# Design review: a minibinder for the Rhodococcus LeuA allosteric domain

The target is a Rhodococcus protein containing the allosteric (dimerisation) domain of 2-isopropylmalate synthase, LeuA.

Target sequence: MNAFTSFSGFAPMFPFGTPDADPFFARYGRALPRGLREEASGMSWTEFESTYGAQHGPVRLGGWTATALGAGRSAFEATIAIGDTIHTASATTCGPIAAMTAMLYDLGLNIEILSFHRHDLGGMSATFLLCRSGERTTWVMGTGGTGNESSLRAMIAGINKLGA

The starting design is a 66-residue minibinder: NEEEDEVLVDVELTRGEAIIAASILEKEVGGYMKKLEKEEATDEDYRNFAIALRAYNRIVFALKEQ

Modelled complex:
Amino acid sequence: MNAFTSFSGFAPMFPFGTPDADPFFARYGRALPRGLREEASGMSWTEFESTYGAQHGPVRLGGWTATALGAGRSAFEATIAIGDTIHTASATTCGPIAAMTAMLYDLGLNIEILSFHRHDLGGMSATFLLCRSGERTTWVMGTGGTGNESSLRAMIAGINKLGA
Amino acid sequence: NEEEDEVLVDVELTRGEAIIAASILEKEVGGYMKKLEKEEATDEDYRNFAIALRAYNRIVFALKEQ
């Protein structure tokens, strides 16, 4: 039950400090994950995208490929830049998210995914991650033309935001 | 309860136990990914995907370190 802020008995239909003002819902009609919605409440889209979207930092994802090996496994290869150095990384596992986690680990970059949510928005996808490295946690968003691309971009945003 | 999910449990596994556990977890993570790709994942699936993925990665990384 919402409470209106009162000004001597007449309050606007949109009370001051509207609770649960979700900037992703306002833009796309899809709710943010609850924990992210709580901390992003009331942000403009520009503030939200700047805070949670692509992050400045030394790690940049290049291209990646997957080659099916059968039995639900694939060989993954990716190009990952760290500062001025470009690395070729690989992992054989069940999917691209597990592969990226392993490839980043091999490069000395640790990230754990505490919460994973993904929306298909028609023509693009968005992935929301609650990430941890050591004792630091943060929410990030990645977007892409496919769900997997959006998830890998979210992981790179998390690495850069945590300084992992 | 989300707070109880974050309670740490210490356990020692032999290498053979860790290999088999990692293999089972890999199949579970792959299964959750298929649900995500088909737009069939429930909220519980998202939660269990994240937990299974973390467990899988921790065991695999421990095996890499020997």
């Amino acid at each position: 039950m919402n409470a209106f802020t009162s000004f001597s008995g007449f309050a606007p239909m949109f009370p001051f400090g509207t609770p649960d003002a979700d900037p992703f819902f306002a833009r796309y009609g899809r709710a943010l994950p609850r924990g992210l919605r709580e901390e992003a409440s009331g942000m403009s889209w520009t503030e939200f995208e700047s805070t949670y979207g692509a992050q400045h930092g030394p790690v940049r994802l290049g291209g990646w490929t997957a080659t099916a090996l059968g039995a639900g496994r694939s060989a993954f290869e990716a190009t990952i830049a760290i500062g001025d150095t470009i690395h070729t990384a690989s992992a054989t596992t069940c999917g691209p998210i597990a592969a990226m986690t392993a490839m980043l680990y091999d490069l000395g970059l640790n990230i754990e995914i505490l919460s994973f949510h993904r929306h298909d928005l028609g023509g693009m996808s968005a992935t929301f991650l609650l990430c941890r490295s050591g004792e630091r946690t943060t929410w990030v968003m990645g977007t892409g033309g496919t769900g997997n691309e959006s998830s890998l971009r979210a992981m790179i945003a998390g690495i850069n935001k945590l300084g992992a | 309860n989300e707070e109880e999910d974050e309670v740490l449990v210490d356990v020692e596994l032999t290498r053979g136990e860790a290999i088999i556990a990692a293999s089972i977890l890999e199949k579970e993570v792959g299964g959750y990914m298929k649900k995500l790709e088909k737009e069939e994942a429930t909220d519980e699936d998202y939660r269990n995907f994240a937990i299974a993925l973390r467990a899988y990665n921790r065991i695999v990384f421990a095996l890499k370190e020997q």

On the target, the site includes a loop at C94 and G95, a helix running from P96 through D106, and a strand from E112 to R118. The arginines R73 and R132 lie nearby. The binder meets this surface mainly with its second and third helices.

All structures and binding outcomes here are computed rather than measured. Each step makes one replacement in the parent, meaning the best design so far.

## The target strand and its surroundings

Step 1 is R54W. The binder's R54, on helix 3, rests against the target's I113 and L114 and hydrogen-bonds to their backbone. The variant is predicted to lose much of its affinity. The complex cannot be modelled reliably, so there are no contacts to explain the loss.

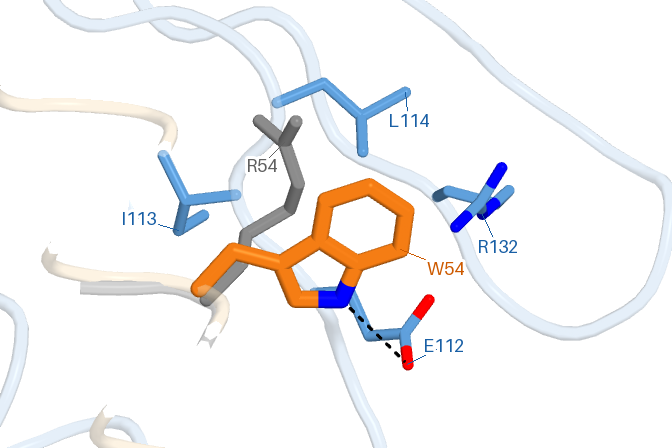
R54W beside target E112, I113, L114 and R132, with the old side chain gray, the new one orange and target residues blue. The close-ups each come from a single predicted structure, whose polar contacts are dashed; the text goes by what most predictions agree on, which may be fewer bonds.

Step 2, E6G, replaces a helix 1 glutamate that forms a salt bridge with target R132. Following it, the binder is expected to bind about as tightly as the parent. Glycine makes no lasting contact, which suggests the bridge is dispensable. Ties are not carried forward, so E6 stays.

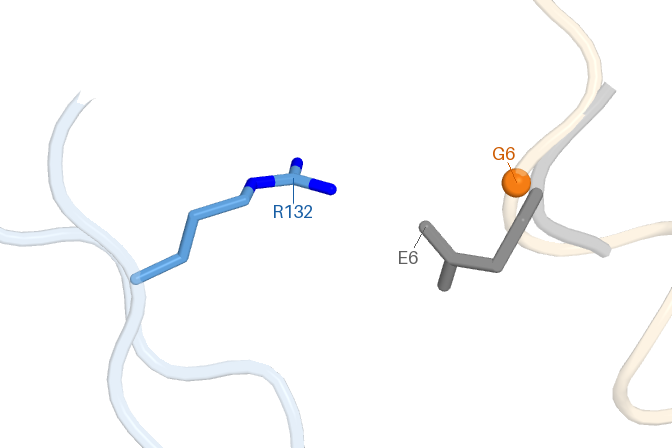
E6G with target R132.

Step 3, R54F, puts phenylalanine in place of the arginine bonded to the target strand. Versus the parent, it binds far worse in the prediction. The ring lies against target E112 and L114 but cannot hydrogen-bond to the backbone, a likely cause. Binder R58 also loses its salt bridge to E112.

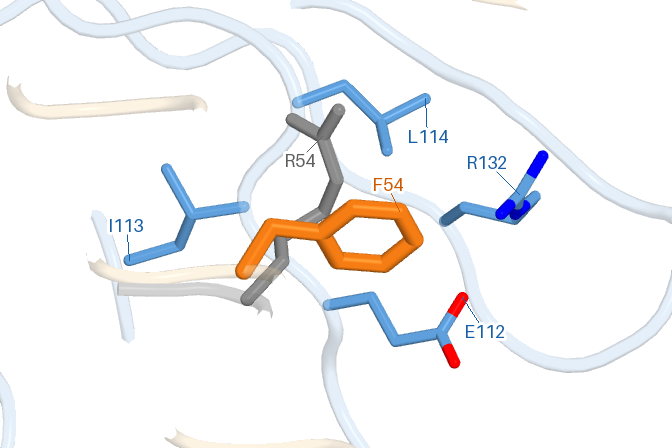
R54F with target E112, I113, L114 and R132.

Step 4 is M33I, where the helix 2 methionine touches target I97. If it is made, the binder is predicted to bind far worse. Isoleucine only grazes target R118, and binder F49 loses I97 while L53 picks it up. The shorter, branched side chain may fit poorly and disturb the packing around it.

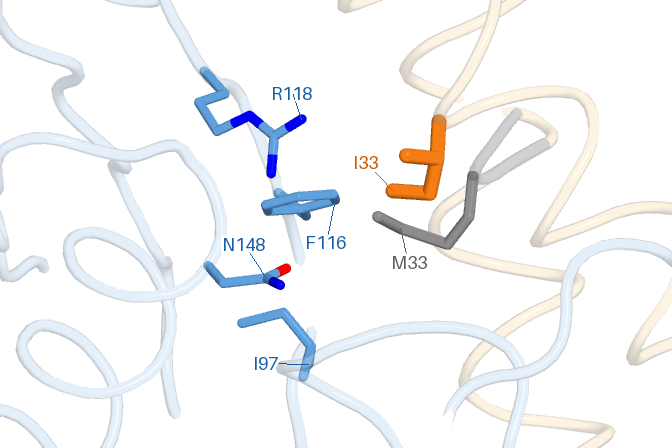
M33I with target I97, F116, R118 and N148.

Step 5, A50E, changes a helix 3 alanine that skims the target strand from I113 to F116. Once it is made, the modelled grip is far looser than the parent's. Glutamate hydrogen-bonds to target S115 and the F116 backbone, but binder Y46 loses its bond to the R118 backbone, and binder M33 and F49 leave I97. Fitting a long, charged group here probably displaces more useful contacts.

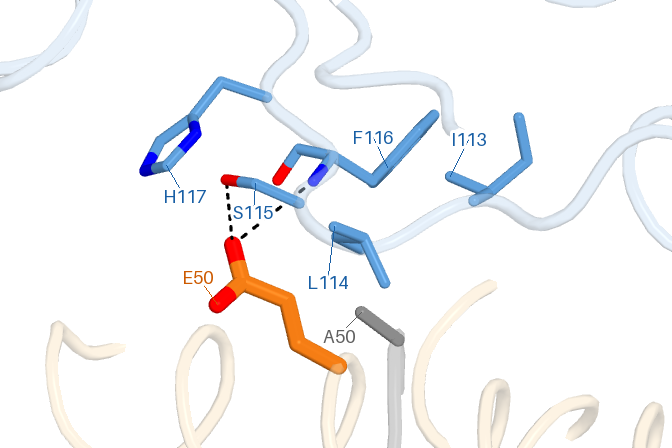
A50E along target residues I113 to H117.

## The aromatic patches at target Y105 and F116

Step 6 is F61L. The binder's F61 covers T101, A102 and Y105 on the target helix. The variant is predicted to lose affinity. Leucine reaches only Y105, suggesting that the breadth of the ring is needed to span this patch.

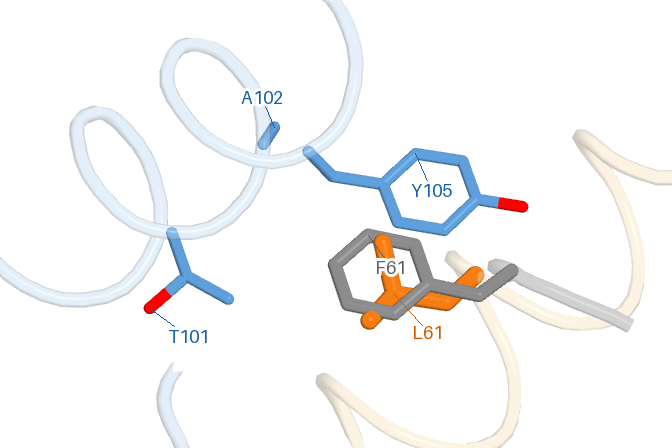
F61L with target T101, A102 and Y105.

Step 7, L36I, alters a helix 2 leucine that leans on target F116. Following it, the binder is expected to bind more tightly, and this variant becomes the parent. Isoleucine keeps F116 and adds target R118, while binder M33 gains F116 and L53 gains I113. Moving the side chain's branch point seems to seat the binder more snugly along the strand.

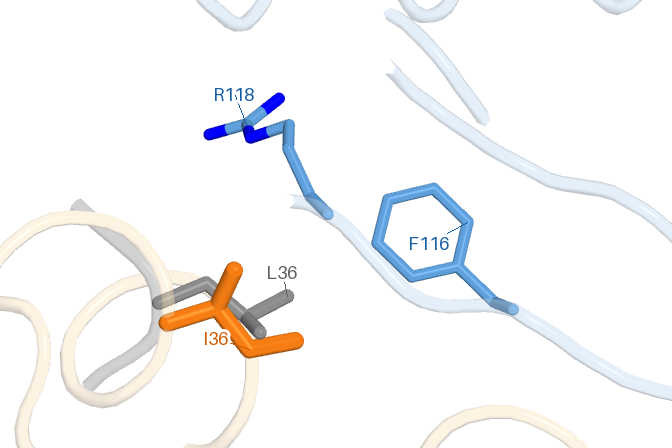
L36I with target F116 and R118.

## The face of binder helix 3

Step 8 tries R54W with I36 in place, again replacing the arginine bonded to the backbone of target I113 and L114. Versus the parent, it is predicted to bind far worse. Tryptophan contacts target E112, L114 and R132 but makes no backbone bond, and binder F61 loses A102. Aromatic surface apparently cannot stand in for the arginine's hydrogen bonding.

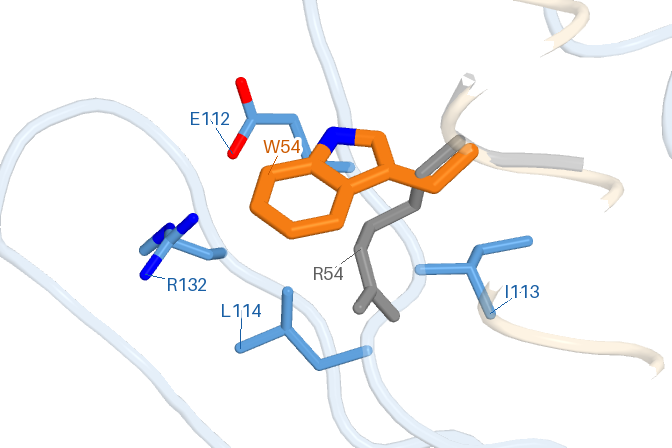
R54W with target E112, I113, L114 and R132.

Step 9 is A50V, at the alanine lying lightly against the target strand. If it is made, the binder is expected to bind about equally well. Valine settles against target L114, S115 and F116, while binder R54 loses its bond to the L114 backbone. The gain and loss may cancel.

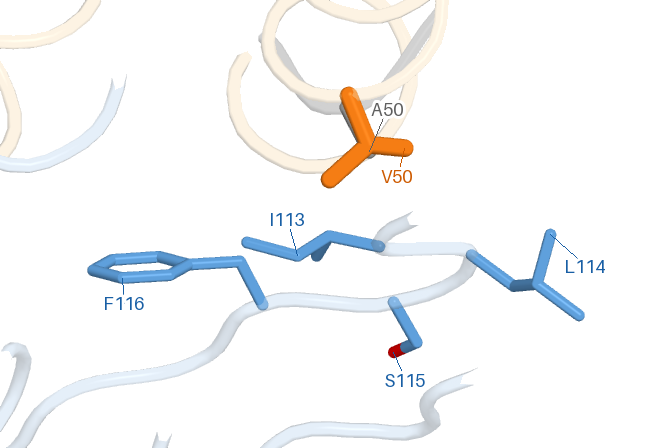
A50V with target I113, L114, S115 and F116.

Step 10 is R58H. Binder R58 forms a salt bridge with target E112 but sits near the like charge of R132. Once it is replaced, the computed grip is about as tight as the parent's. Histidine hydrogen-bonds to E112, and relief from repulsion may offset the lost bridge.

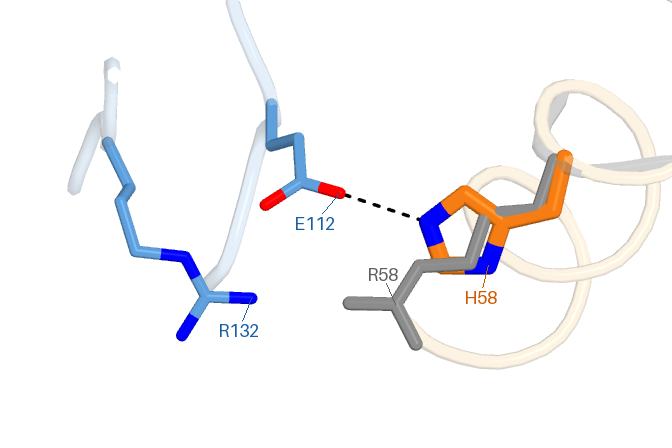
R58H with target E112 and R132.

Step 11, Y56R, replaces a tyrosine hydrogen-bonded to target T93. The variant is predicted to keep roughly the parent's affinity. Arginine only brushes T93 and A98, while binder N57 gains a hydrogen bond to target T101. The tyrosine's bond appears either minor or easily compensated.

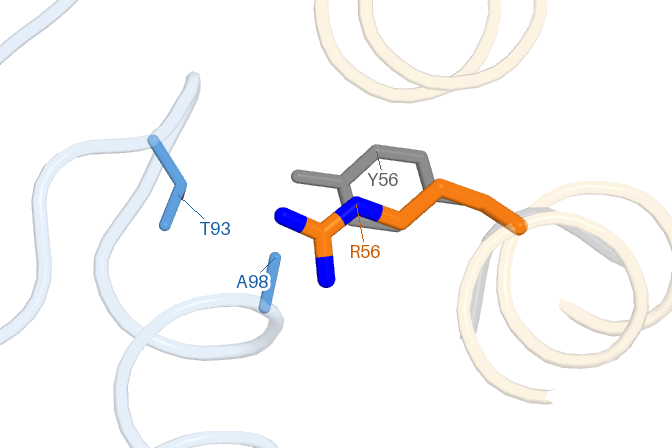
Y56R with target T93 and A98.

Step 12, R58Y, returns to the arginine paired with target E112. Following it, the binder is expected to bind about as tightly as the parent. Tyrosine lies against E112 and hydrogen-bonds to it. As with histidine, a polar contact seems to serve as well as the charge pair.

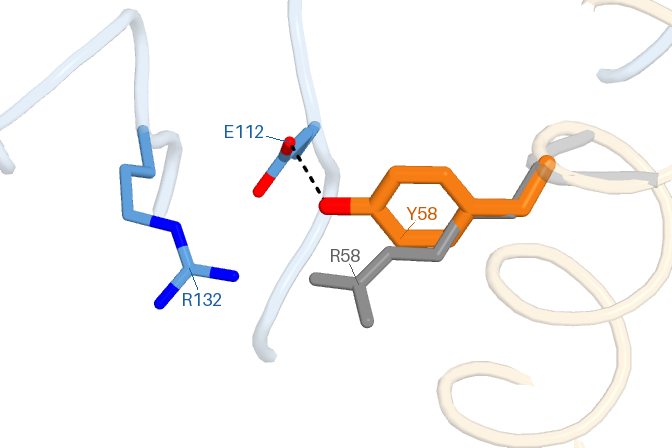
R58Y with target E112 and R132.

## The target loop and the start of its helix

Step 13 is E26D. Binder E26 forms a salt bridge with target R73 and hydrogen-bonds to T93 and the C94 backbone. Versus the parent, the variant is modelled to bind about equally well. Aspartate gives up the T93 bond but keeps the bridge and the backbone bond, so the shorter acid apparently reaches far enough.

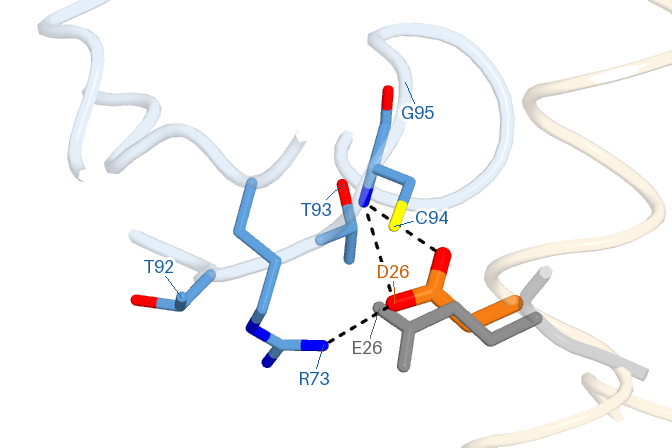
E26D with target R73, T93 and C94.

Step 14, V29M, lengthens a side chain that touches target C94. If it is made, predicted binding is about the same. Methionine still meets C94, but binder E26 loses its contacts there, so the extra length seems to bring no net benefit.

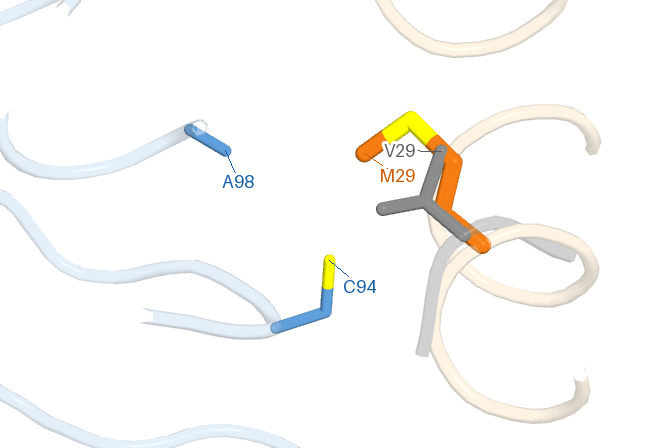
V29M with target C94 and A98.

Step 15 is M33E, at a methionine that rests on target F116 in this parent. Once it is made, the binder is predicted to grip more tightly, and the variant, carrying L36I/M33E, becomes the parent. Glutamate lies against target G95 and I97 and hydrogen-bonds to the backbone of I97 and A98. These residues are in the first turn of a helix, where free backbone NH groups and the helix dipole suit a negative charge. Such capping probably outweighs the hydrogen bonds that binder E26 loses to T93 and C94, and neither methionine nor isoleucine can provide it.

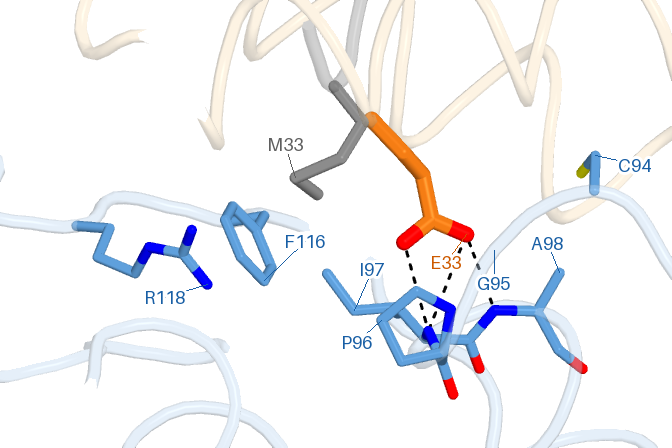
M33E with target residues C94 to A98, F116 and R118.

## The strand around target I113

Step 16 is R54Y. Binder R54 now touches target E112 and L114 and bonds to the I113 backbone. The variant is predicted to lose affinity. Tyrosine contacts E112 and hydrogen-bonds to target R132, but the backbone bond disappears, as does the salt bridge from binder R58. As with the other rings, losing hold of the strand backbone is the likely cost.

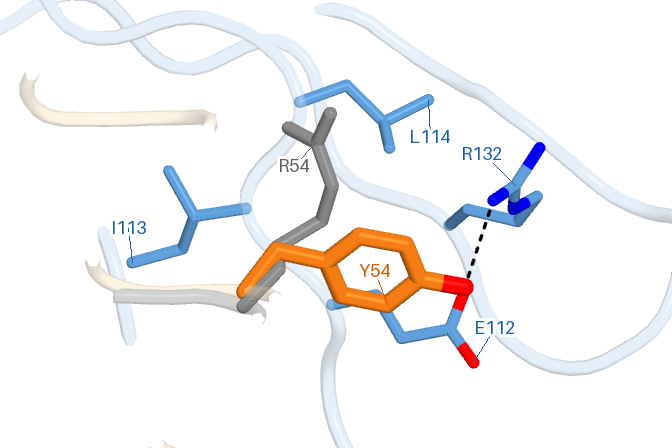
R54Y with target E112, I113, L114 and R132.

Step 17 tries A50V in the current parent, whose alanine grazes target I113, L114 and S115. Following it, the binder is expected to bind about as tightly as before. Valine makes fuller contact from I113 to F116, though the contacts do not explain why this brings no gain.

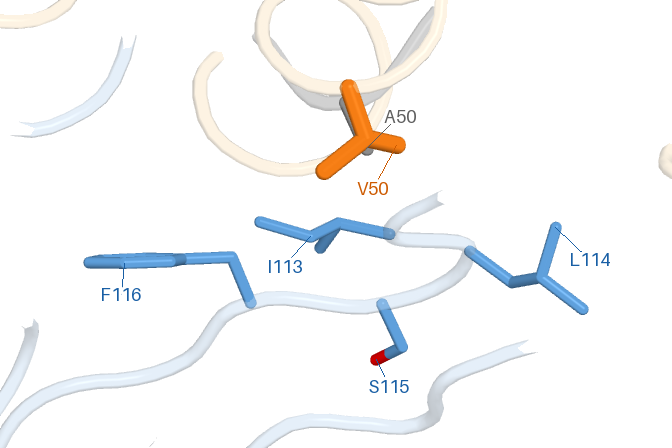
A50V along target residues I113 to F116.

## The whole interface

The best design is L36I/M33E, which is predicted to bind far better than the starting design.

Final sequence: NEEEDEVLVDVELTRGEAIIAASILEKEVGGYEKKIEKEEATDEDYRNFAIALRAYNRIVFALKEQ

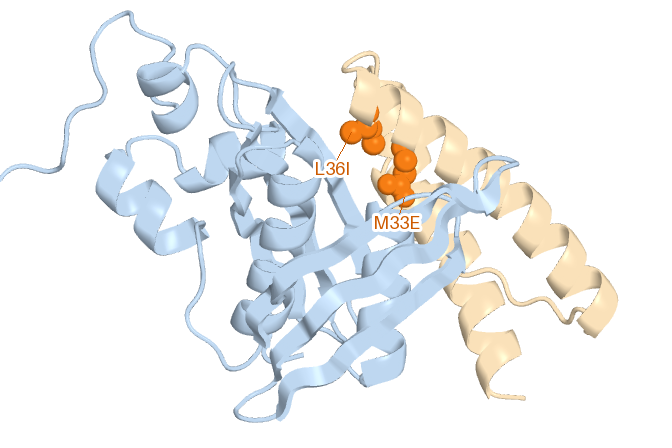
The final complex, with the target pale blue, the binder pale orange and the replaced side chains E33 and I36 as orange spheres.

The predictions favor a binder that satisfies the target's exposed backbone, with glutamate at position 33 for the start of the helix and arginine at 54 for the strand. For nonpolar packing, they favor isoleucine over leucine at 36, against target F116 and R118, and phenylalanine over leucine at 61, against A102 and Y105. Binder Y46, F49 and L53 also line the final interface, and E37 and K64 form salt bridges with target R118 and D106 respectively, but no step tests these positions.

The predictions are more tolerant elsewhere on the binder. Position 26 accepts either acid, 29 accepts valine or methionine, and 58 accepts arginine, histidine or tyrosine as a partner for target E112. E6G and Y56R each make little difference. Position 50 is best kept small and nonpolar, as alanine or valine. The choices predicted to weaken binding, and so to avoid, are aromatic rings at 54, glutamate at 50, isoleucine at 33 and leucine at 61.